# Reading a Minibinder Interface on a Peptidyl-Prolyl Isomerase

The target is a peptidyl-prolyl cis-trans isomerase: MAMTTTASGLQYEDTTPGNGEEAKAGQNVSVHYTGWLYNDGVQGAKFDSSRDRNSPFDFSLGAGMVIKGWDEGVQGMKIGGHRTLVIPANLGYGARGAGGVIPPNATLKFDVELIKIGR

The starting design is a 91-residue helical minibinder: LKELFEVLRSAEKPDAIAVRLIFRLFLRLMVREKGDKSYEGVKGYGKEILRFVLENWDEFREITKDFRITKKLVDKILSEEVELVYREFNQ

Computed backbone of the complex, before any changes:
């Protein structure tokens, strides 16, 4: 299993390639996700999952409504696809993190499933 | 609840997921502090947070401005987190 590292430093790998429409910037998308802290190649604590609430997360892709690692990392997924994202802090929640729930300078790992591309 | 906005301001990128996590933190704290883990109790704590955010909407929007969080999304997030926190304490 080989991860691709982009010029930004984002790492990703399609674990299931999907076979539907491809997500592009400017589209509204609906995803399921699970997020973990990720330290030196070791998956840490789960901090959130949309699956725990049975409610996919909807956002406008490429619009700056989510962290940069998501706006870059979800592009190119196909419906039904599963992608692992490893997001360095500068593409995530940065040097200050988020309210102590996401620590400063945290690298994050997400599993993302693209459920739907909408209007 | 004055501390909610301090915690939100401490987040470097307070997108919808970060806001959700912070609301979850506060719901958990309110259950532990006040001791009412019944569904109506936890729902009441969610309504307190929602009321505070809506009563101080201009400040909330300033804190989260780049992430385009709407009042409808705040309501949805809190409703979902009430359910999750309720289940967490009542398994």
């Amino acid at each position: 299993m080989a991860m691709t590292t982009t010029a930004s430093g984002l790492q990703y790998e399609d674990t299931t390639p999907g076979n539907g429409e491809e997500a592009k910037a400017g589209q509204n998308v609906s995803v399921h996700y699970t997020g973990w802290l990720y330290n030196d190649g070791v998956q840490g604590a789960k901090f959130d999952s949309s699956r725990d609430r049975n409610s996919p997360f909807d956002f406008s892709l490429g619009a700056g409504m989510v962290i940069k690692g998501w706006d870059e990392g979800v592009q190119g997924m196909k419906i039904g696809g599963h992608r692992t994202l490893v997001i360095p802090a500068n593409l995530g929640y940065g040097a200050r993190g988020a309210g102590g729930v996401i620590p400063p300078n945290a690298t994050l790992k997400f599993d993302v499933e693209l459920i739907k591309i909408g209007r | 609840l004055k501390e909610l906005f301090e915690v939100l301001r401490s987040a470097e990128k307070p997108d919808a997921i970060a806001v959700r996590l912070i609301f979850r933190l506060f719901l958990r704290l309110m259950v532990r502090e006040k001791g009412d883990k019944s569904y109506e109790g936890v729902k009441g704590y969610g309504k307190e947070i929602l009321r505070f955010v809506l009563e101080n909407w201009d400040e909330f929007r300033e804190i989260t401005k780049d992430f385009r969080i709407t009042k409808k999304l705040v309501d949805k997030i809190l409703s979902e987190e009430v359910e999750l926190v309720y289940r967490e304490f009542n398994q």

The target site combines an aromatic pocket (Tyr33, Phe47, Phe57, Trp70, Tyr93), a charged edge (Asp48, Asp52, Arg53) and loops around Met65 and from Gly94 to Ile102. The binder lays its second helix and the preceding loop across it.

Every structure and binding verdict here comes from computation, not experiment. Each candidate mutates the current lead, initially the starting design, and is compared with it.

## A16P

Problem: Binder Ala16, in helix 2, rests against target Phe57. Is A16P predicted to strengthen, weaken or preserve binding?

Solution: Weaken it greatly, by this estimate. No reliable binding arrangement emerges. Proline's ring restricts the backbone and may distort the helix where it enters the pocket.

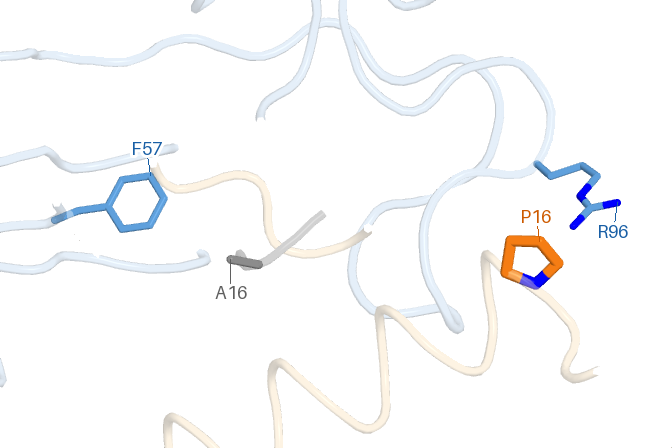
A16P overlaid on the lead's pose near target Phe57 and Arg96, with the old side chain gray, the new one orange and target residues blue. In every panel, a dashed line is a polar contact in that particular model; the discussion ignores those that don't recur across predictions.

## S10K, A18E and D66V

Problem: Binder Ser10 hydrogen-bonds through its backbone to target Arg96, Ala18 meets target Tyr93, and Asp66 grazes target Gly64. With S10K, A18E and D66V, does the modelled binder hold on as well?

Solution: No, it is predicted to hold less well. Glu18 adds contact with target Ala98, but the binder shifts, and its residues 9 and 10 lose their bonds to Arg96. Loosening that loop contact may be the cost, though no single mutation can be blamed.

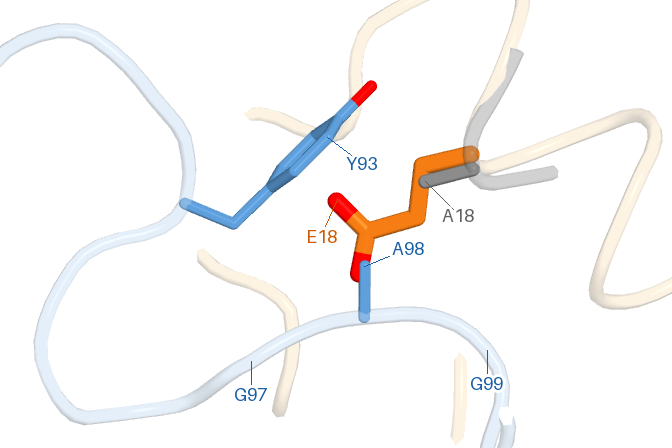
A18E beside target Tyr93, Gly97, Ala98 and Gly99.

## I17Y and L21W

Problem: In helix 2, binder Ile17 nestles among target Tyr33, Phe57 and Trp70, while Leu21 meets target Phe47, Asp48, Val101 and Ile102. Before ordering I17Y with L21W, should we expect binding to suffer?

Solution: Yes, predicted binding suffers badly, with no credible docked structure. Two larger rings probably overfill the available space.

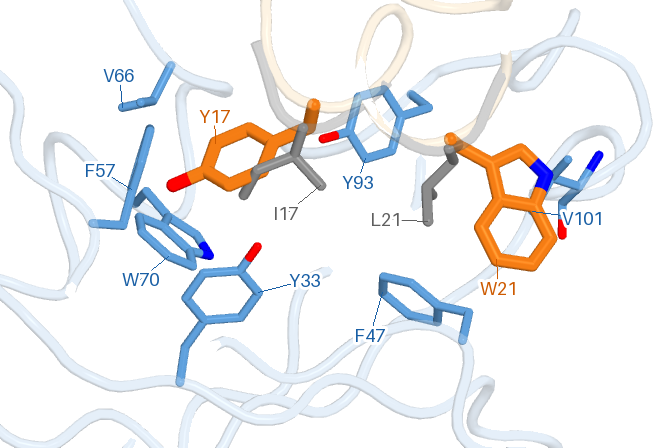
I17Y and L21W overlaid on the lead's pose among target Tyr33, Phe47, Phe57 and Trp70.

## E12M and D66P

Problem: Binder loop residue Glu12 hydrogen-bonds to the backbone of target Ala95, Arg96 and Gly97; Asp66 skims target Gly64. What would you anticipate from E12M with D66P?

Solution: A predicted decline. Met12 lies against target Gly94 and Arg96 without those bonds, while binder Phe67 gains some packing. The missing carboxylate is a likely cause, though a proline in helix 4 could contribute.

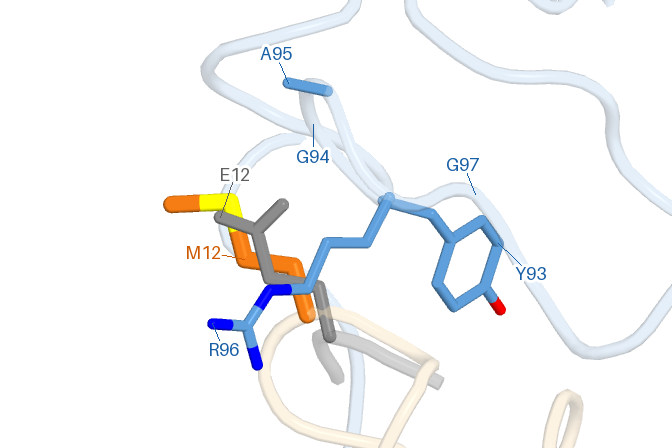
E12M beside the target loop from Tyr93 to Gly97.

## K47R

Problem: Binder Lys47, in helix 3, has no lasting contact with the target. What is your best estimate for K47R?

Solution: Binding is preserved, by this estimate. Arginine keeps the charge and also stays clear of the target. The lead is unchanged.

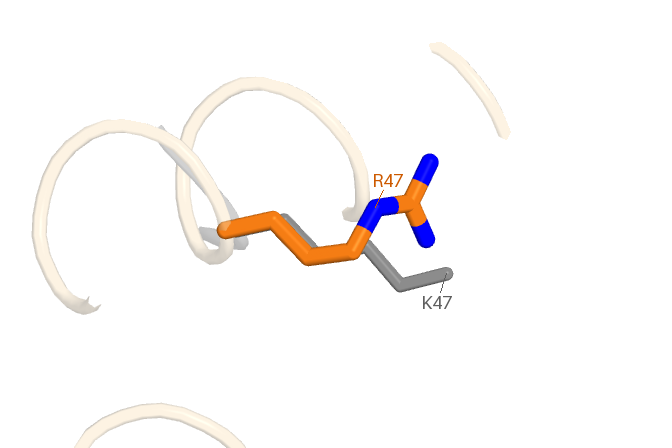
K47R, with no target residue close enough to draw.

## L29R and K71E

Problem: Binder Leu29 (helix 2) and Lys71 (helix 5) both sit outside the interface. With L29R and K71E, is the predicted hold as good?

Solution: Yes, and even better in the model, so this becomes the current lead. Neither new side chain engages the target, leaving the gain unexplained by contacts.

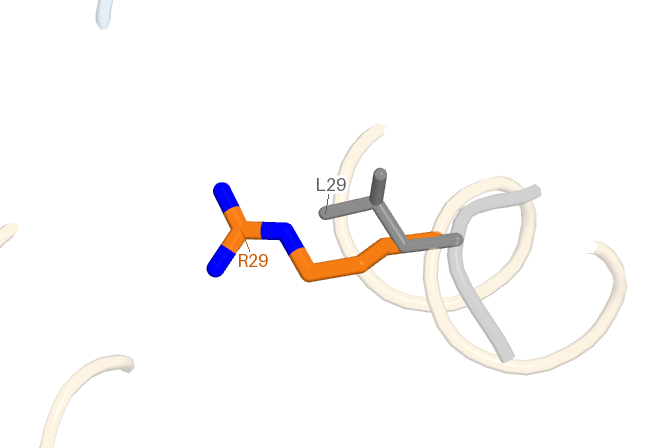
L29R, with no target residue nearby.

## R9L and I17A

Problem: In this lead, binder Arg9 only brushes target Arg96, and Ile17 sits in the aromatic pocket. Are R9L and I17A expected to hurt binding?

Solution: Yes, predicted binding falls sharply, and no dependable pose is found. Alanine probably leaves the pocket underfilled, although this pair cannot separate the two effects.

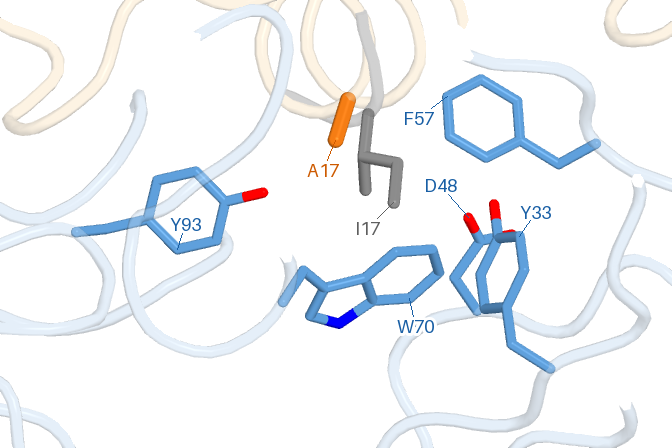
I17A overlaid on the lead's pose near target Tyr33, Phe57, Trp70 and Tyr93.

## F52A and R61E

Problem: Neither binder Phe52 (helix 3) nor Arg61 (helix 4) holds a contact with the target. What outcome would you expect from F52A with R61E?

Solution: A predicted improvement, and both are carried forward. The new residues also lie outside the interface, so any benefit is presumably indirect.

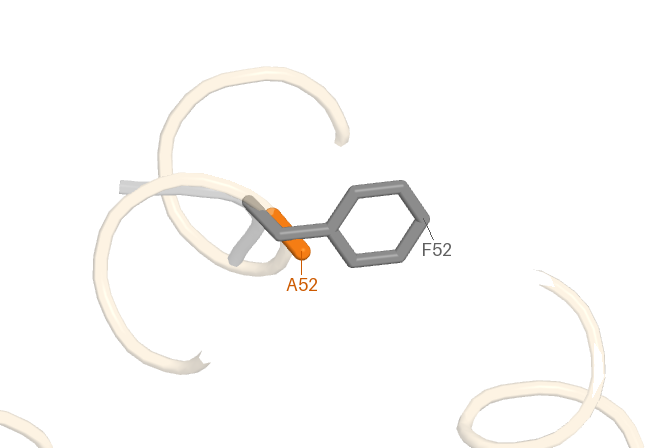
F52A, with no target residue in range.

## F23L, Y39E and D66E

Problem: Binder Phe23 (helix 2) and Tyr39 (helix 3) are clear of the target, while Asp66 grazes target Gly64. Do F23L, Y39E and D66E strengthen, weaken or preserve modelled binding?

Solution: Strengthen it, by this estimate, and all three join the current lead. Glu66 still only grazes Gly64 and the others add no contact, so the interface offers no explanation.

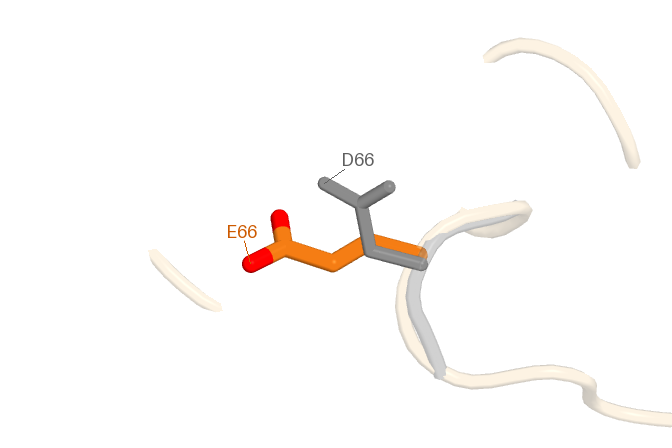
D66E, with no target residue close enough to show.

## A18N, R20E and L25E

Problem: Along helix 2, binder Ala18 meets target Tyr93, Arg20 leans on the like-charged target Arg53, and Leu25 skims target Gly99. Is the A18N, R20E, L25E variant predicted to hold on as well?

Solution: No, its computed hold is far weaker. Glu20 gains a salt bridge to Arg53 and a hydrogen bond to target Tyr33, and Asn18 bonds to the Gly99 backbone. However, Glu20 sits near negatively charged target Asp48, and binder Ala11 and Glu12 lose loop contacts. Those costs may outweigh the new bonds.

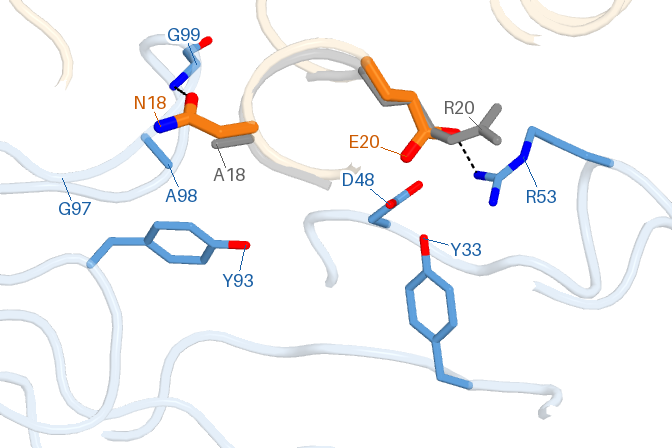
R20E and A18N with target Tyr33, Asp48, Arg53, Tyr93 and Gly99.

## D15R and E81K

Problem: Binder loop residue Asp15 hydrogen-bonds to target Tyr93 and the Ile67 backbone; Glu81, in helix 5, pairs with target Arg53. Before ordering D15R with E81K, should we expect harm?

Solution: Yes, predicted binding suffers severely, with no convincing complex. Arginine cannot accept hydrogen bonds as aspartate does, and lysine would repel Arg53. Either reversal could be responsible.

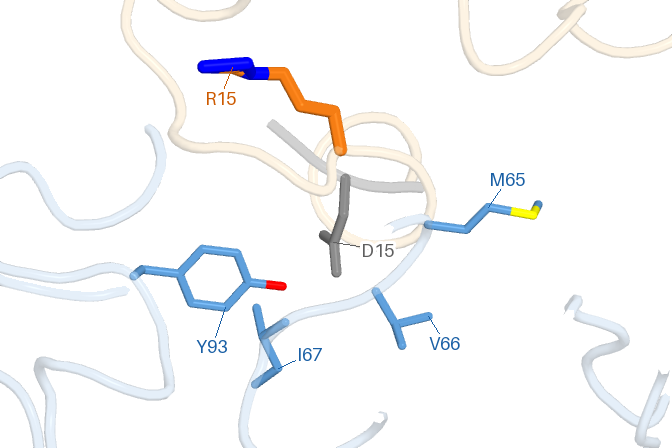
D15R near target Met65, Val66, Ile67 and Tyr93.

## A11S, I22V and R24L

Problem: Binder Ala11 touches target Ala98, and Ile22 touches target Gly99. Binder Arg24, in helix 2, forms a salt bridge with target Asp48 and bonds to the target Phe47 backbone. What would you anticipate from A11S, I22V and R24L?

Solution: A steep predicted decline. Ser11 adds a bond to the Gly99 backbone, but Val22 nearly loses touch and Leu24 disengages. Losing the arginine's polar contacts is a plausible cause, though it is not isolated.

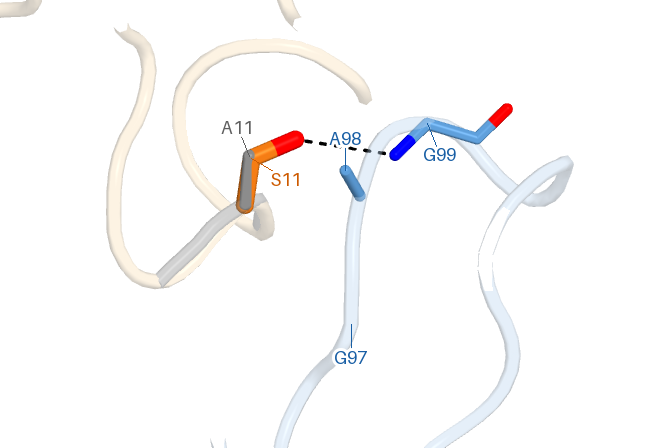
A11S beside target Gly97, Ala98 and Gly99.

## E12H

Problem: Binder Glu12 uses its side chain to bond to the backbone of target Ala95 and Arg96. Does E12H strengthen, weaken or preserve computed binding?

Solution: It weakens it greatly, by this estimate. His12 gains packing with target Tyr93 and keeps the backbone link to target Gly97, but both side-chain bonds disappear. As with methionine, packing seems a poor substitute for a carboxylate facing backbone NH groups.

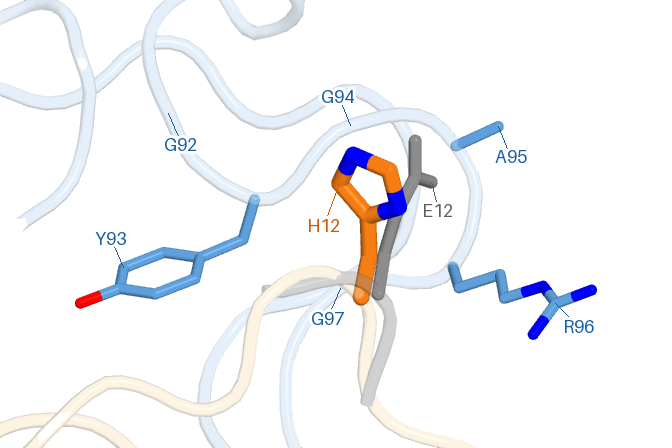
E12H along the target loop from Gly92 to Gly97.

## I17A

Problem: Binder Ile17 contacts target Tyr33, Phe57 and Trp70. With I17A alone, does the modelled binder hold on as well?

Solution: No, it is predicted to hold far less well. Ala17 loses those contacts and merely brushes target Tyr93. A methyl group is probably too small for this pocket, which could also account for the earlier result with R9L.

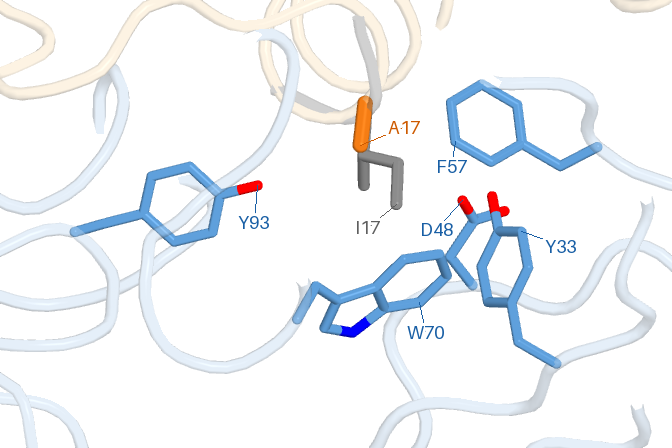
I17A among target Tyr33, Phe57, Trp70 and Tyr93.

## E12A and K13Y

Problem: Binder Glu12 bonds to the target's Ala95–Gly97 backbone, and its loop neighbor Lys13 rests on target Tyr93. Are E12A and K13Y expected to hurt binding?

Solution: Yes, predicted binding suffers. Tyr13 adds packing with target Val66 and Ile67 and a bond to the Val66 backbone, but Ala12 retains only its backbone bond to Gly97 and some packing. The new contacts apparently cannot make up for the glutamate.

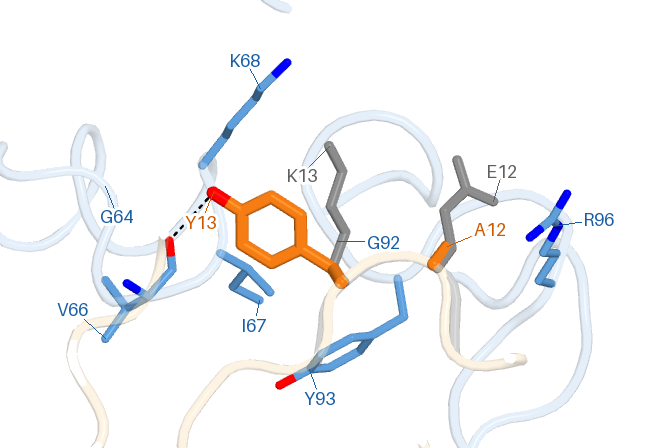
E12A and K13Y near target Val66, Ile67, Tyr93 and Arg96.

## R24Y and R68Y

Problem: Binder Arg24 engages target Asp48 and Phe47, while loop residue Arg68 lies against target Met65. What outcome would you expect from R24Y with R68Y?

Solution: A large predicted decline. Tyr68 still meets Met65, but Tyr24 loses the target, and binder Lys76 and Glu80 each shed a contact. Both replacements of Arg24 remove its salt bridge, suggesting it matters, though neither comes alone.

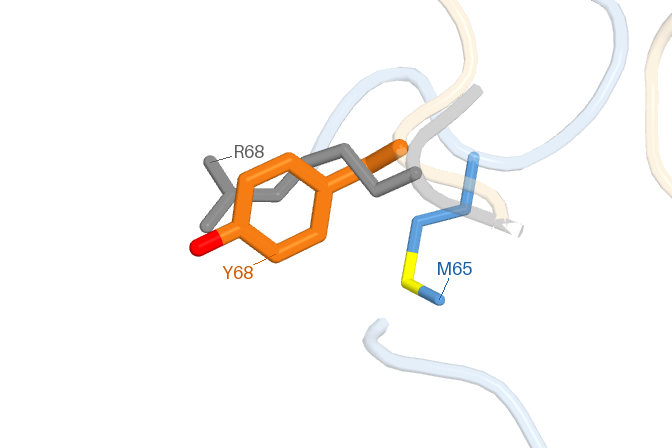
R68Y beside target Met65.

## L25K and L73M

Problem: Binder Leu25 skims target Gly99, and Leu73, in helix 5, is off the interface. What is your best estimate for L25K with L73M?

Solution: Binding is preserved, by this estimate, and the lead stays. Lys25 bonds to the Gly99 backbone and touches target Val101, but such peripheral contacts may add little.

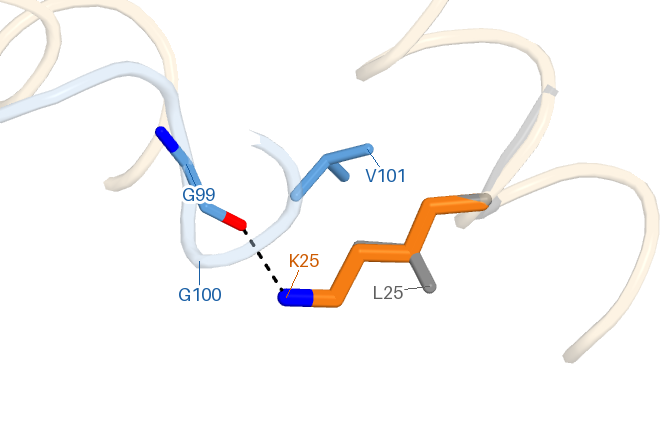
L25K near target Gly99, Gly100 and Val101.

## K72E

Problem: Binder Lys72, in helix 5, makes no persistent target contact. Is the K72E variant predicted to hold on as well?

Solution: Yes, about as well in the model. Glu72 also stays away from the target, which probably makes the reversal harmless. It is not carried forward.

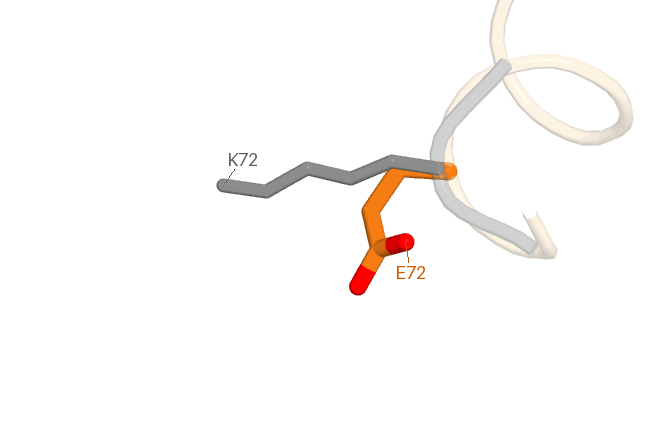
K72E, with no target residue nearby.

## E3G

Problem: Binder Glu3 lies near the N-terminus, outside the interface. Before ordering E3G, should we expect it to hurt binding?

Solution: No, it is predicted to help, and becomes the current lead. Gly3 does not engage the target either, so contacts do not explain the gain.

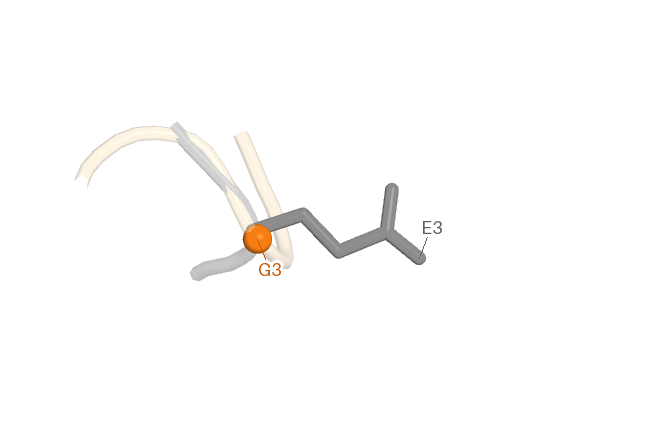
E3G, with no target residue close enough to draw.

## What this target wants

The best design carries E3G, F23L, L29R, Y39E, F52A, R61E, D66E and K71E: LKGLFEVLRSAEKPDAIAVRLILRLFLRRMVREKGDKSEEGVKGYGKEILRAVLENWDEFEEITKEFRITEKLVDKILSEEVELVYREFNQ

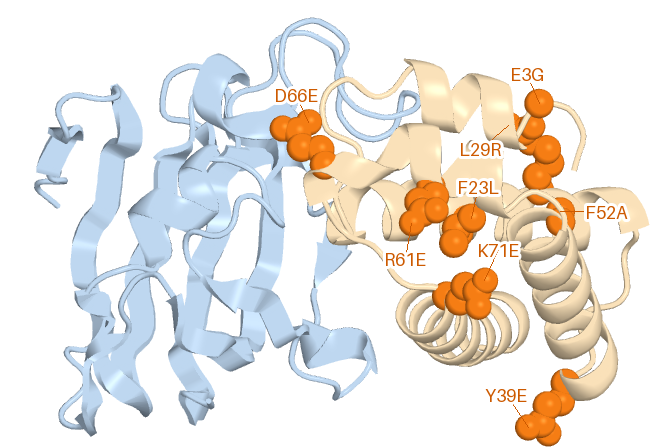
The final complex, with the target pale blue, the binder pale orange and side chains that differ from the start as orange spheres.

Its predicted binding is far better than the starting design's, and its modelled interface is confident. Yet every retained mutation lies outside that interface or at its very edge.

The predictions favor keeping the central contacts intact. Single mutations give the clearest evidence: binder position 17 wants a hydrophobic side chain of about isoleucine's size, position 12 wants glutamate against the target's Ala95–Arg96 backbone, and position 16 favors alanine over proline.

Grouped mutations suggest, less firmly, keeping binder Asp15 for target Tyr93 and Ile67, a small Ala18 beside Tyr93, Leu21 against target Phe47 and Val101, and Arg24 for target Asp48. In the model, binder Phe67 and Arg68 also cover target Met65, while Lys76, Glu80 and Arg87 bond along the target's Asp52–Ser55 edge.

The predictions disfavor emptying or overfilling the pocket, reversing charges in the interface, and trading existing polar anchors for extra packing.